# Fitting a minibinder to the Ref nuclease

A protein surface rich in charges and histidines poses an awkward chemical problem: its polar groups are comfortable in water, and a binder must replace the interactions it takes away. The site considered here, on the recombination enhancement function (Ref) nuclease, was such a surface, and the binder was a helical protein of 84 residues. All structures and binding effects were predicted from models, not measured.

Target: MRSGWRLSDIMQSIINGNRKDRCYICGRYGSMQEHHMMHGTANRRNAEHYGLKVYLCPRCHHRVHCEPGGELDLELKKLAQAEFERKWGHKEWMKVFQKNYL

Starting binder: MTPEEVDRVFRILIKRYEGREVIARYLRVKRREILKLVRRRGSIDINDFDDYLYYVFKDAIEEEGTEPFDEEEFDRLFKEVMSQ

Predicted structure:
């Protein structure tokens, strides 16, 4: 990920290692789906705004959303919180998402 | 959300979508799957349930192929059904 953000990239992910052409979980190349790492109506909008999203292949994306709160899903939420807090801190995280995963 | 609350929401949705065969089928299958998980855990967070239903409808509507998935329409549906 580049260190600077362009205006056209304001909705881009802040997750290190995220690539549009490769699954964040399994590393397979191909056609990817965008996964918002935080769940719920407001949380999806905030995940988009803050770049808390990764590209996943259809198989891995299915695995995540078929078991909400499962191990894979929780690991992604923890990652989202950790990266968010590097930029904006824990207080802002709790203000926006209202739940602590770390 | 308790298993009973999850089941109630699915029963409302299945009745509502009985005329849309692909969506009704997805709802019936996914109801069984999520109830097993919620019963094992005792509960499910409402935001996680929101997201579960989000992908049920997204997948079903895309398979049905008659309209694109509309996220804002889903958000309104979820709010409506949760208030019943």
């Amino acid at each position: 990920m580049r260190s600077g953000w362009r205006l056209s990239d304001i909705m881009q992910s802040i997750i290190n290692g995220n690539r549009k052409d490769r699954c964040y979980i399994c590393g397979r190349y191909g056609s990817m789906q965008e996964h918002h790492m935080m769940h719920g109506t407001a949380n999806r909008r905030n995940a988009e705004h803050y770049g808390l999203k990764v590209y996943l292949c259809p198989r891995c994306h299915h695995r995540v959303h078929c078991e909400p709160g499962g191990e894979l899903d929780l690991e992604l939420k923890k990652l989202a919180q950790a990266e968010f807090e590097r930029k904006w801190g824990h207080k802002e995280w709790m203000k926006v998402f209202q739940k602590n995963y770390l | 959300m308790t298993p009973e609350e999850v089941d109630r929401v699915f029963r409302i949705l299945i009745k509502r979508y009985e005329g849309r065969e692909v969506i009704a089928r997805y709802l019936r299958v996914k109801r069984r799957e999520i109830l097993k998980l919620v019963r094992r855990r005792g509960s499910i967070d409402i935001n996680d349930f929101d997201d579960y239903l989000y992908y049920v409808f997204k997948d079903a509507i895309e398979e049905e192929g008659t309209e694109p998935f509309d996220e804002e329409e889903f958000d309104r549906l979820f709010k409506e059904v949760m208030s019943q």

At the start, the binder's third helix ran along the target's H39–R44 stretch and reached its H61 and H65. The second helix faced the target's E67–G69 loop, and the fourth lay by its T41, R44 and R45. Each design was made from, and compared with, the best so far, called the working design.

## The start of helix 3

The first swap was N47D, and the predicted change in binding was an increase. The binder's asparagine had simply rested against the target's H39 and G40. Aspartate stayed there, added hydrogen bonds to the target's N43 and G40 backbone, and formed a salt bridge with its K99. A similarly sized side chain could now pair with a nearby positive charge, which probably explained the gain. This became the working design.

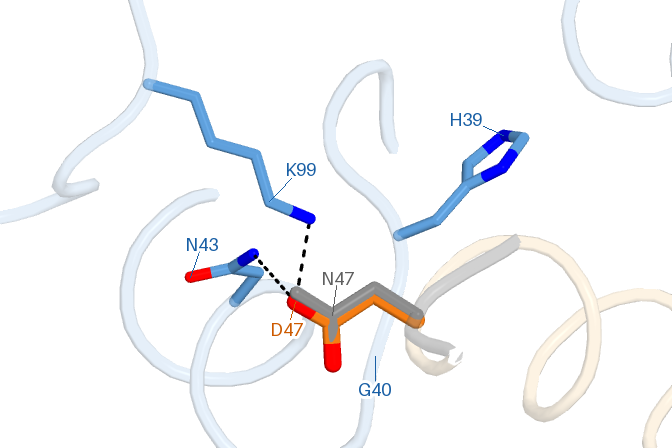
N47D beside target H39, G40, N43 and K99, with the old side chain gray, the new one orange and target residues blue. In every panel, a dashed line is a polar contact in that particular model; the discussion ignores those that don't recur across predictions.

For D47S/D51W, the binding outlook was strongly negative. Serine only grazed the target and gave up the bridge to its K99. At binder position 51, tryptophan spread over the target's H35, H39, V64, H65 and P68, but lost the aspartate's links to G40 and R44. The added surface apparently did not repay the lost polar pairings.

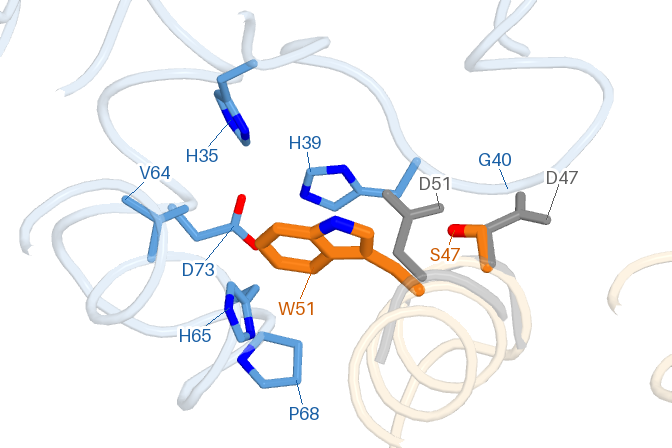
D47S/D51W with target H35, H39, G40, V64, H65 and P68.

In the modelled complex, D47G/D50I bound far less favorably than the working design. The binder's D50 had hydrogen-bonded to the side chain and backbone of target T41 and paired with target R44. Isoleucine could do none of this, and like the glycine at 47 it hardly reached the target. Either loss could have been costly.

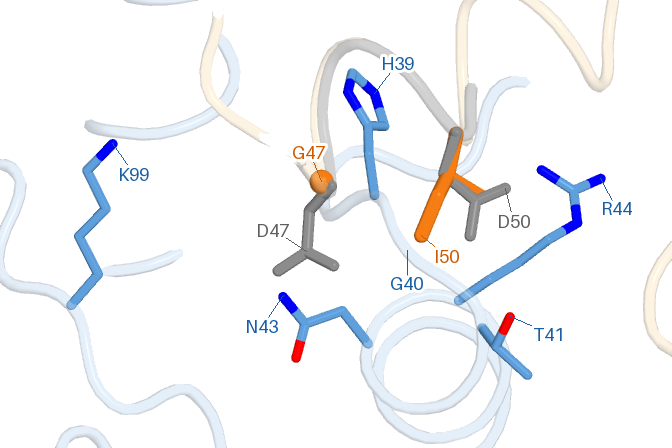
D47G/D50I with target H39, G40, T41, N43, R44 and K99.

The D47E/D48E variant was predicted to bind much less tightly. Both charges survived, each on a side chain one methylene longer. Yet binder E47 lost the target's N43 and K99, and E48 lost the hydrogen bond to target H39 and the bridge to K77, keeping just its contact with P68. Reach and geometry seemed to matter here as well as charge.

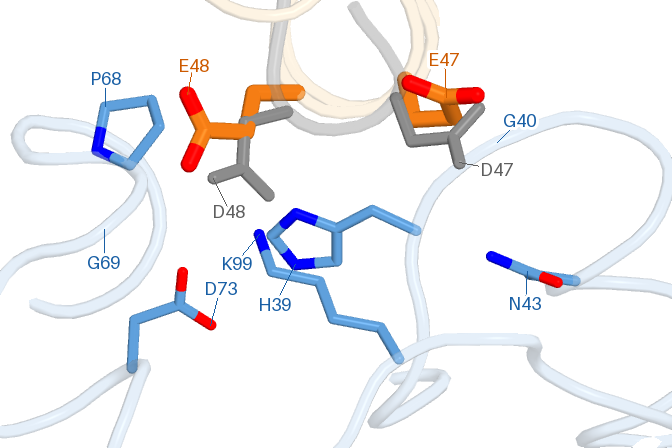
D47E/D48E with target H39, G40, N43, P68, D73 and K99.

D47T alone gave a decrease in predicted binding. Threonine, neutral and branched, only brushed the target's H39, G40 and N43 and had no charge to offer its K99. This single swap supported the idea that the carboxylate itself was useful, and D47 stayed.

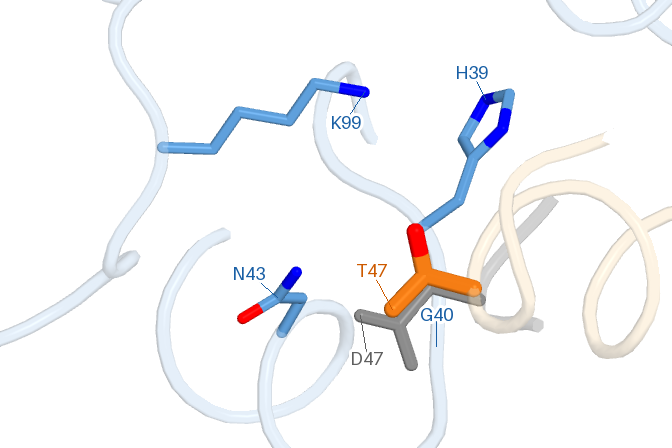
D47T with target H39, G40, N43 and K99.

## Helix 3 and the target's histidines

The binding outlook for Y52M/Y55H was negative. The binder's Y52 had lain against target P68, whereas methionine found no lasting partner. Histidine at 55 hydrogen-bonded to target H65 but no longer met H61, and binder D51 turned from the target's G40 and R44 toward H65. Reduced aromatic coverage was a plausible cause, though the two swaps could not be separated.

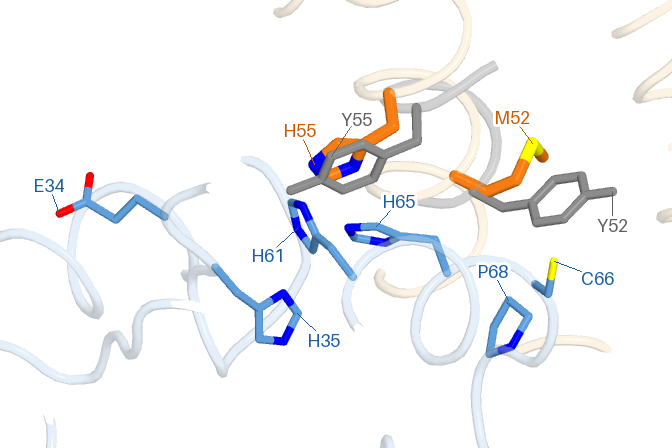
Y52M/Y55H with target H61, H65, C66 and P68.

With Y55F/D59W, the modelled binder engaged the target more favorably. Phenylalanine gave up the tyrosine's hydrogen bond to target H61 but still covered H61 and H65. Binder D59 had scarcely reached target H65, while tryptophan lay across H62, H65 and C66. Binder D51 again traded the target's G40 and R44 for H65. Histidines offer flat faces to aromatic rings, so wider coverage may have driven the gain, though neither swap was tried alone. Both entered the working design.

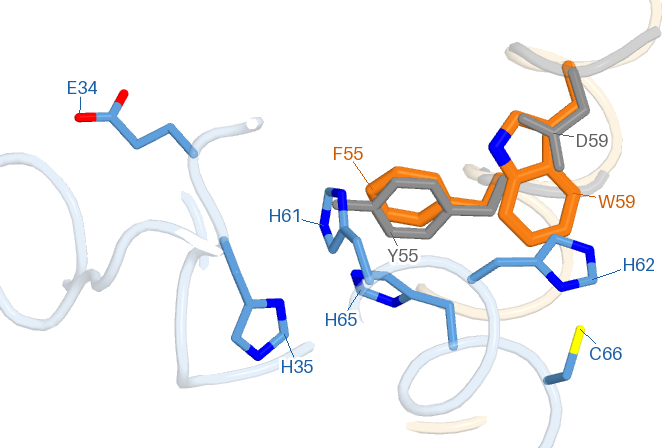
Y55F/D59W with target H61, H62, H65 and C66.

## Around the target's proline loop and arginines

The L37F variant was expected to bind less tightly. Leucine had touched the target's E67, and phenylalanine extended to P68 and G70 as well. However, the binder's R41 lost its backbone hydrogen bond to target P68 and its contact with G69, while W59 left target C66. The ring seemed to gain its place at its neighbors' expense.

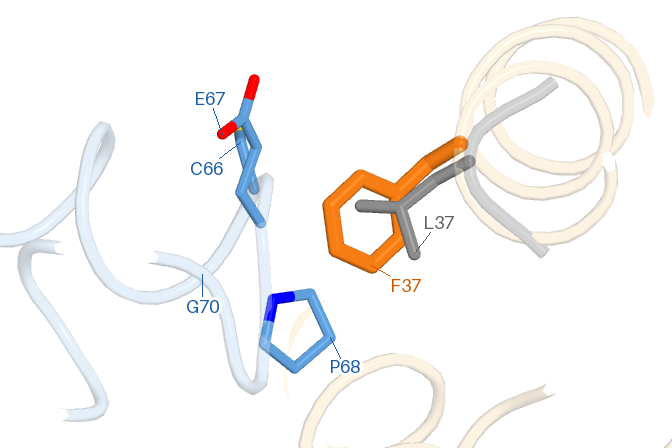
L37F with target C66, E67, P68 and G70.

For D47N/D75E, the prediction was essentially no change in binding. Asparagine surrendered the bridge to target K99. Glutamate at binder position 75 kept the target's T41 contact and R45 bridge, but lost the T41 hydrogen bond and R44 bridge. Since aspartate had earlier outdone asparagine at 47, the swaps may have offset each other, although the contacts showed no benefit from glutamate. The working design was unchanged.

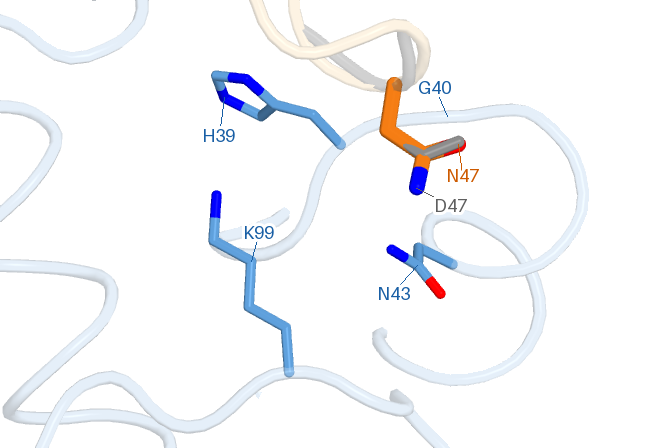
D47N with target H39, G40, N43 and K99.

D47Y/D48L had a strongly negative binding outlook. Tyrosine touched only the target's G40, and leucine sat against its H39 and P68 without hydrogen bonding. The bridges to target K99 and K77 both disappeared. Removing binder D48 also relieved a like-charge approach to target D73, but any benefit from that was apparently outweighed.

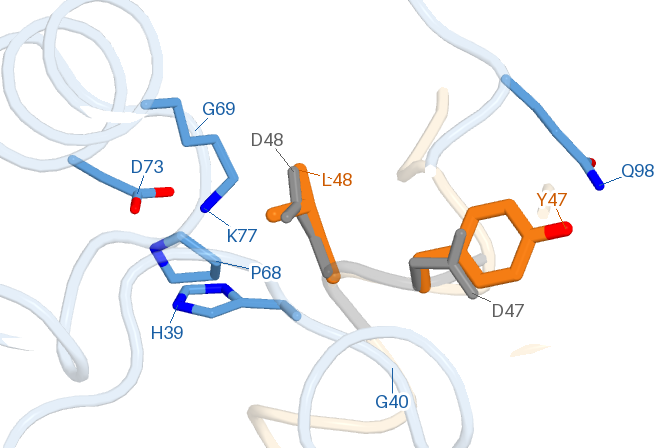
D47Y/D48L with target H39, G40, P68, D73 and K77.

In the model, K30T/Y54Q bound far less favorably. The binder's K30 had only skimmed target H62 and C66, and threonine made no persistent contact. Glutamine at 54 still touched target R44, as tyrosine had. An aromatic face may support an arginine better than an amide does, but the contacts did not explain so large a drop.

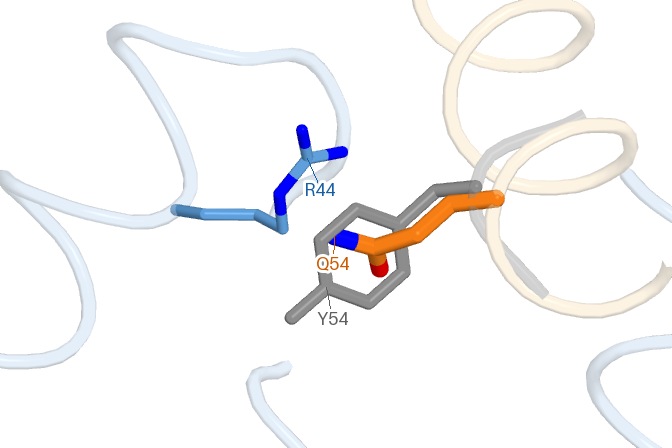
Y54Q with target R44.

R41N/D51H was predicted to hold the target much less tightly. The binder's long arginine had paired with target E67 and hydrogen-bonded to the backbone of P68 and G69, while asparagine fell short of the loop. Histidine at 51 stayed against target H39 but lost the hydrogen bond to H65. Releasing the loop was a likely contributor.

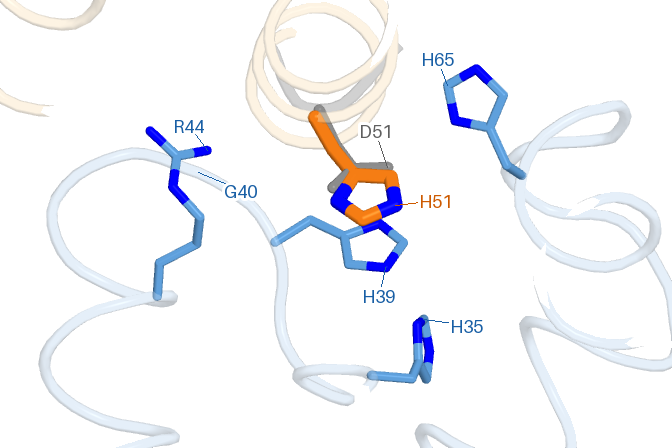
D51H with target H35, H39, G40, R44 and H65.

K30Y/D48Q brought a large decrease in predicted binding. Tyrosine gained a hydrogen bond to target H62, but glutamine retained only the contact with P68, losing the target's H39 and K77. Next door, binder D47 also lost its bridge to target K99. Every replacement of D48 had now accompanied a steep fall, although always alongside another swap.

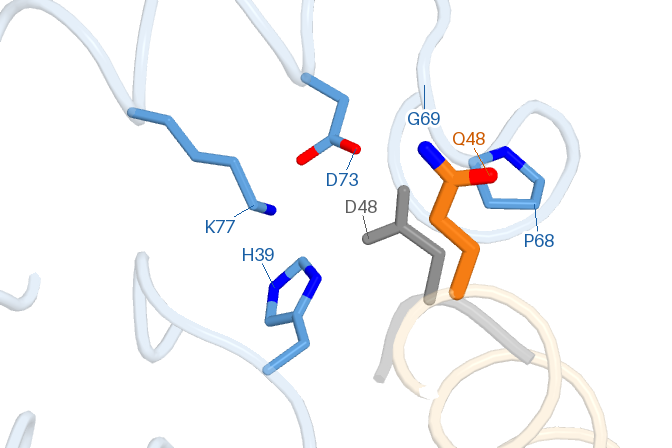
D48Q with target H39, P68, G69, D73 and K77.

The binding outlook for L37Y/D50G was also strongly negative. Tyrosine hydrogen-bonded to the backbone of target P68 while binder R41 lost that same partner, echoing the displacement seen with phenylalanine. Glycine erased the links from binder position 50 to the target's G40, T41 and R44, and might also have loosened the helix.

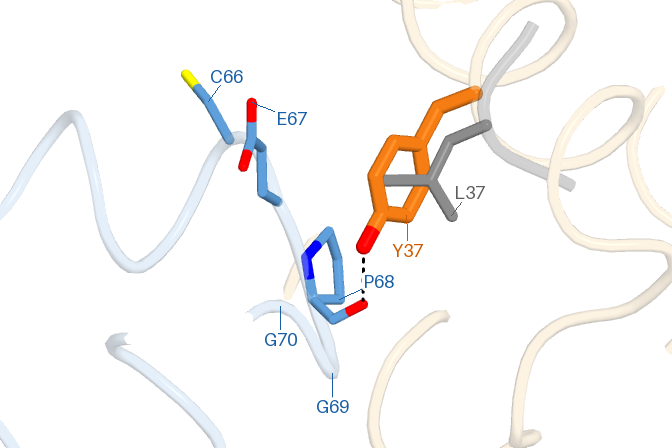
L37Y with target C66, E67, P68, G69 and G70.

Modelled with L37Q/D75E, the binder engaged the target more favorably. Glutamine kept leucine's contact with target E67 and added a hydrogen bond to the backbone of C66. A slim, polar side chain plausibly suited this exposed backbone better than a ring. E75 behaved as before, holding the target's T41 and R45 while giving up the R44 bridge and T41 hydrogen bond. Neither swap could claim the gain alone, and both were carried into the working design.

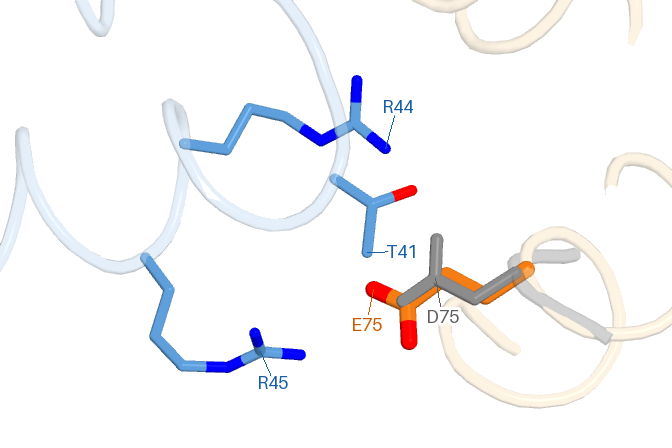
D75E with target T41, R44 and R45.

## The flanks and center of the interface

The D45Y/E75N variant was predicted to bind less tightly. D45, in a binder loop, had formed a salt bridge with target K99, and tyrosine merely leaned against that lysine. Asparagine at 75 recovered a hydrogen bond to target T41 but lost the bridge to R45. Both swaps removed an acid facing a base, the likeliest reason for the decline.

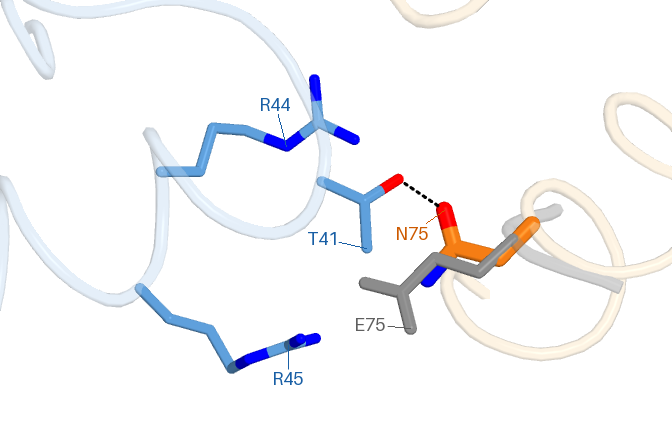
E75N with target T41, R44 and R45.

For K30L/F55E, predicted binding fell sharply. Leucine found no stable contact. Glutamate hydrogen-bonded to the target's H35, H61 and H65, but the binder shifted: its Q37 left target C66 and E67, and its D47 lost the hydrogen bond to target N43. The new bonds may not have covered the cost of that rearrangement and of shielding a charge from water where a ring had been.

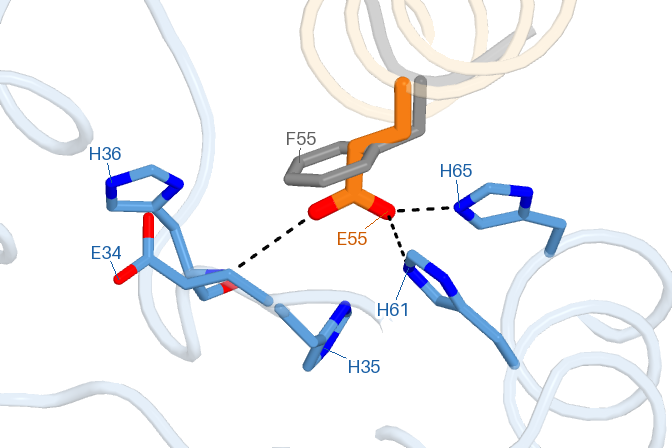
F55E with target E34, H35, H36, H61 and H65, the old binder laid onto the new pose.

D45K/Y52L had a strongly negative binding outlook, though the variant could not be placed reliably on the target, so its contacts were unknown. The binder's D45 had paired with target K99, and its Y52 had covered target C66 and P68. Repulsion between lysines and loss of the ring were reasonable suspects, but remained conjecture.

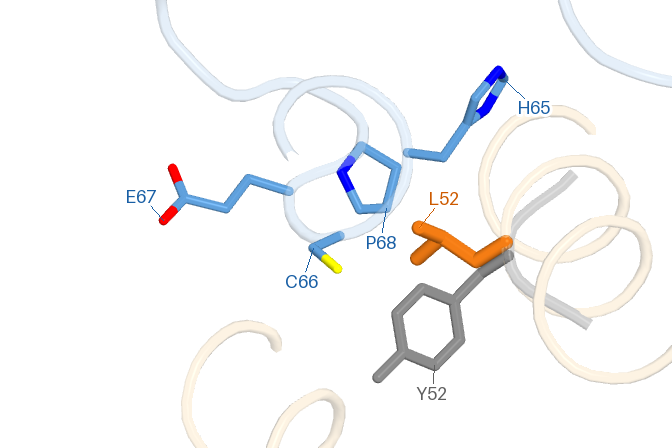
Y52L with target H65, C66, E67 and P68, the variant laid onto the earlier design's pose.

## What this target wants from a binder

The best design overall carried L37Q/N47D/Y55F/D59W/D75E. It was predicted to bind far better than the starting binder, and its interface was modelled with confidence.

Final binder: MTPEEVDRVFRILIKRYEGREVIARYLRVKRREILKQVRRRGSIDIDDFDDYLYFVFKWAIEEEGTEPFDEEEFERLFKEVMSQ

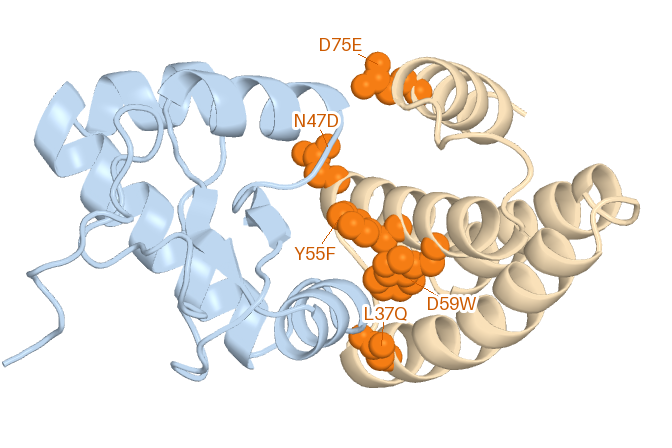
The final complex, with the target pale blue, the binder pale orange and side chains that differ from the start as orange spheres.

The predictions favored precisely placed acids opposite the target's bases. Binder D45 and D47 met target K99, D48 met H39 and K77, and D50 met T41 and R44. Binder D51 hydrogen-bonded to target H65, while E71 and E75 paired with target R44 and R45, respectively. The evidence was cleanest for aspartate at 47, since most other positions changed only in pairs.

They also favored aromatic rings along helix 3: binder Y52 on the target's C66 and P68, Y54 against its R44, and F55 and W59 over its histidines. Opposite the target's C66–P68 stretch, the preferred arrangement had binder I34 against the proline and the flexible, polar Q37 and R41 bonding to backbone.

The predictions argued against lengthening or neutralizing the aspartates at the start of helix 3, giving up that helix's large rings, and crowding position 37 with an aromatic. Above all, they favored new contacts that left the neighboring ones largely intact.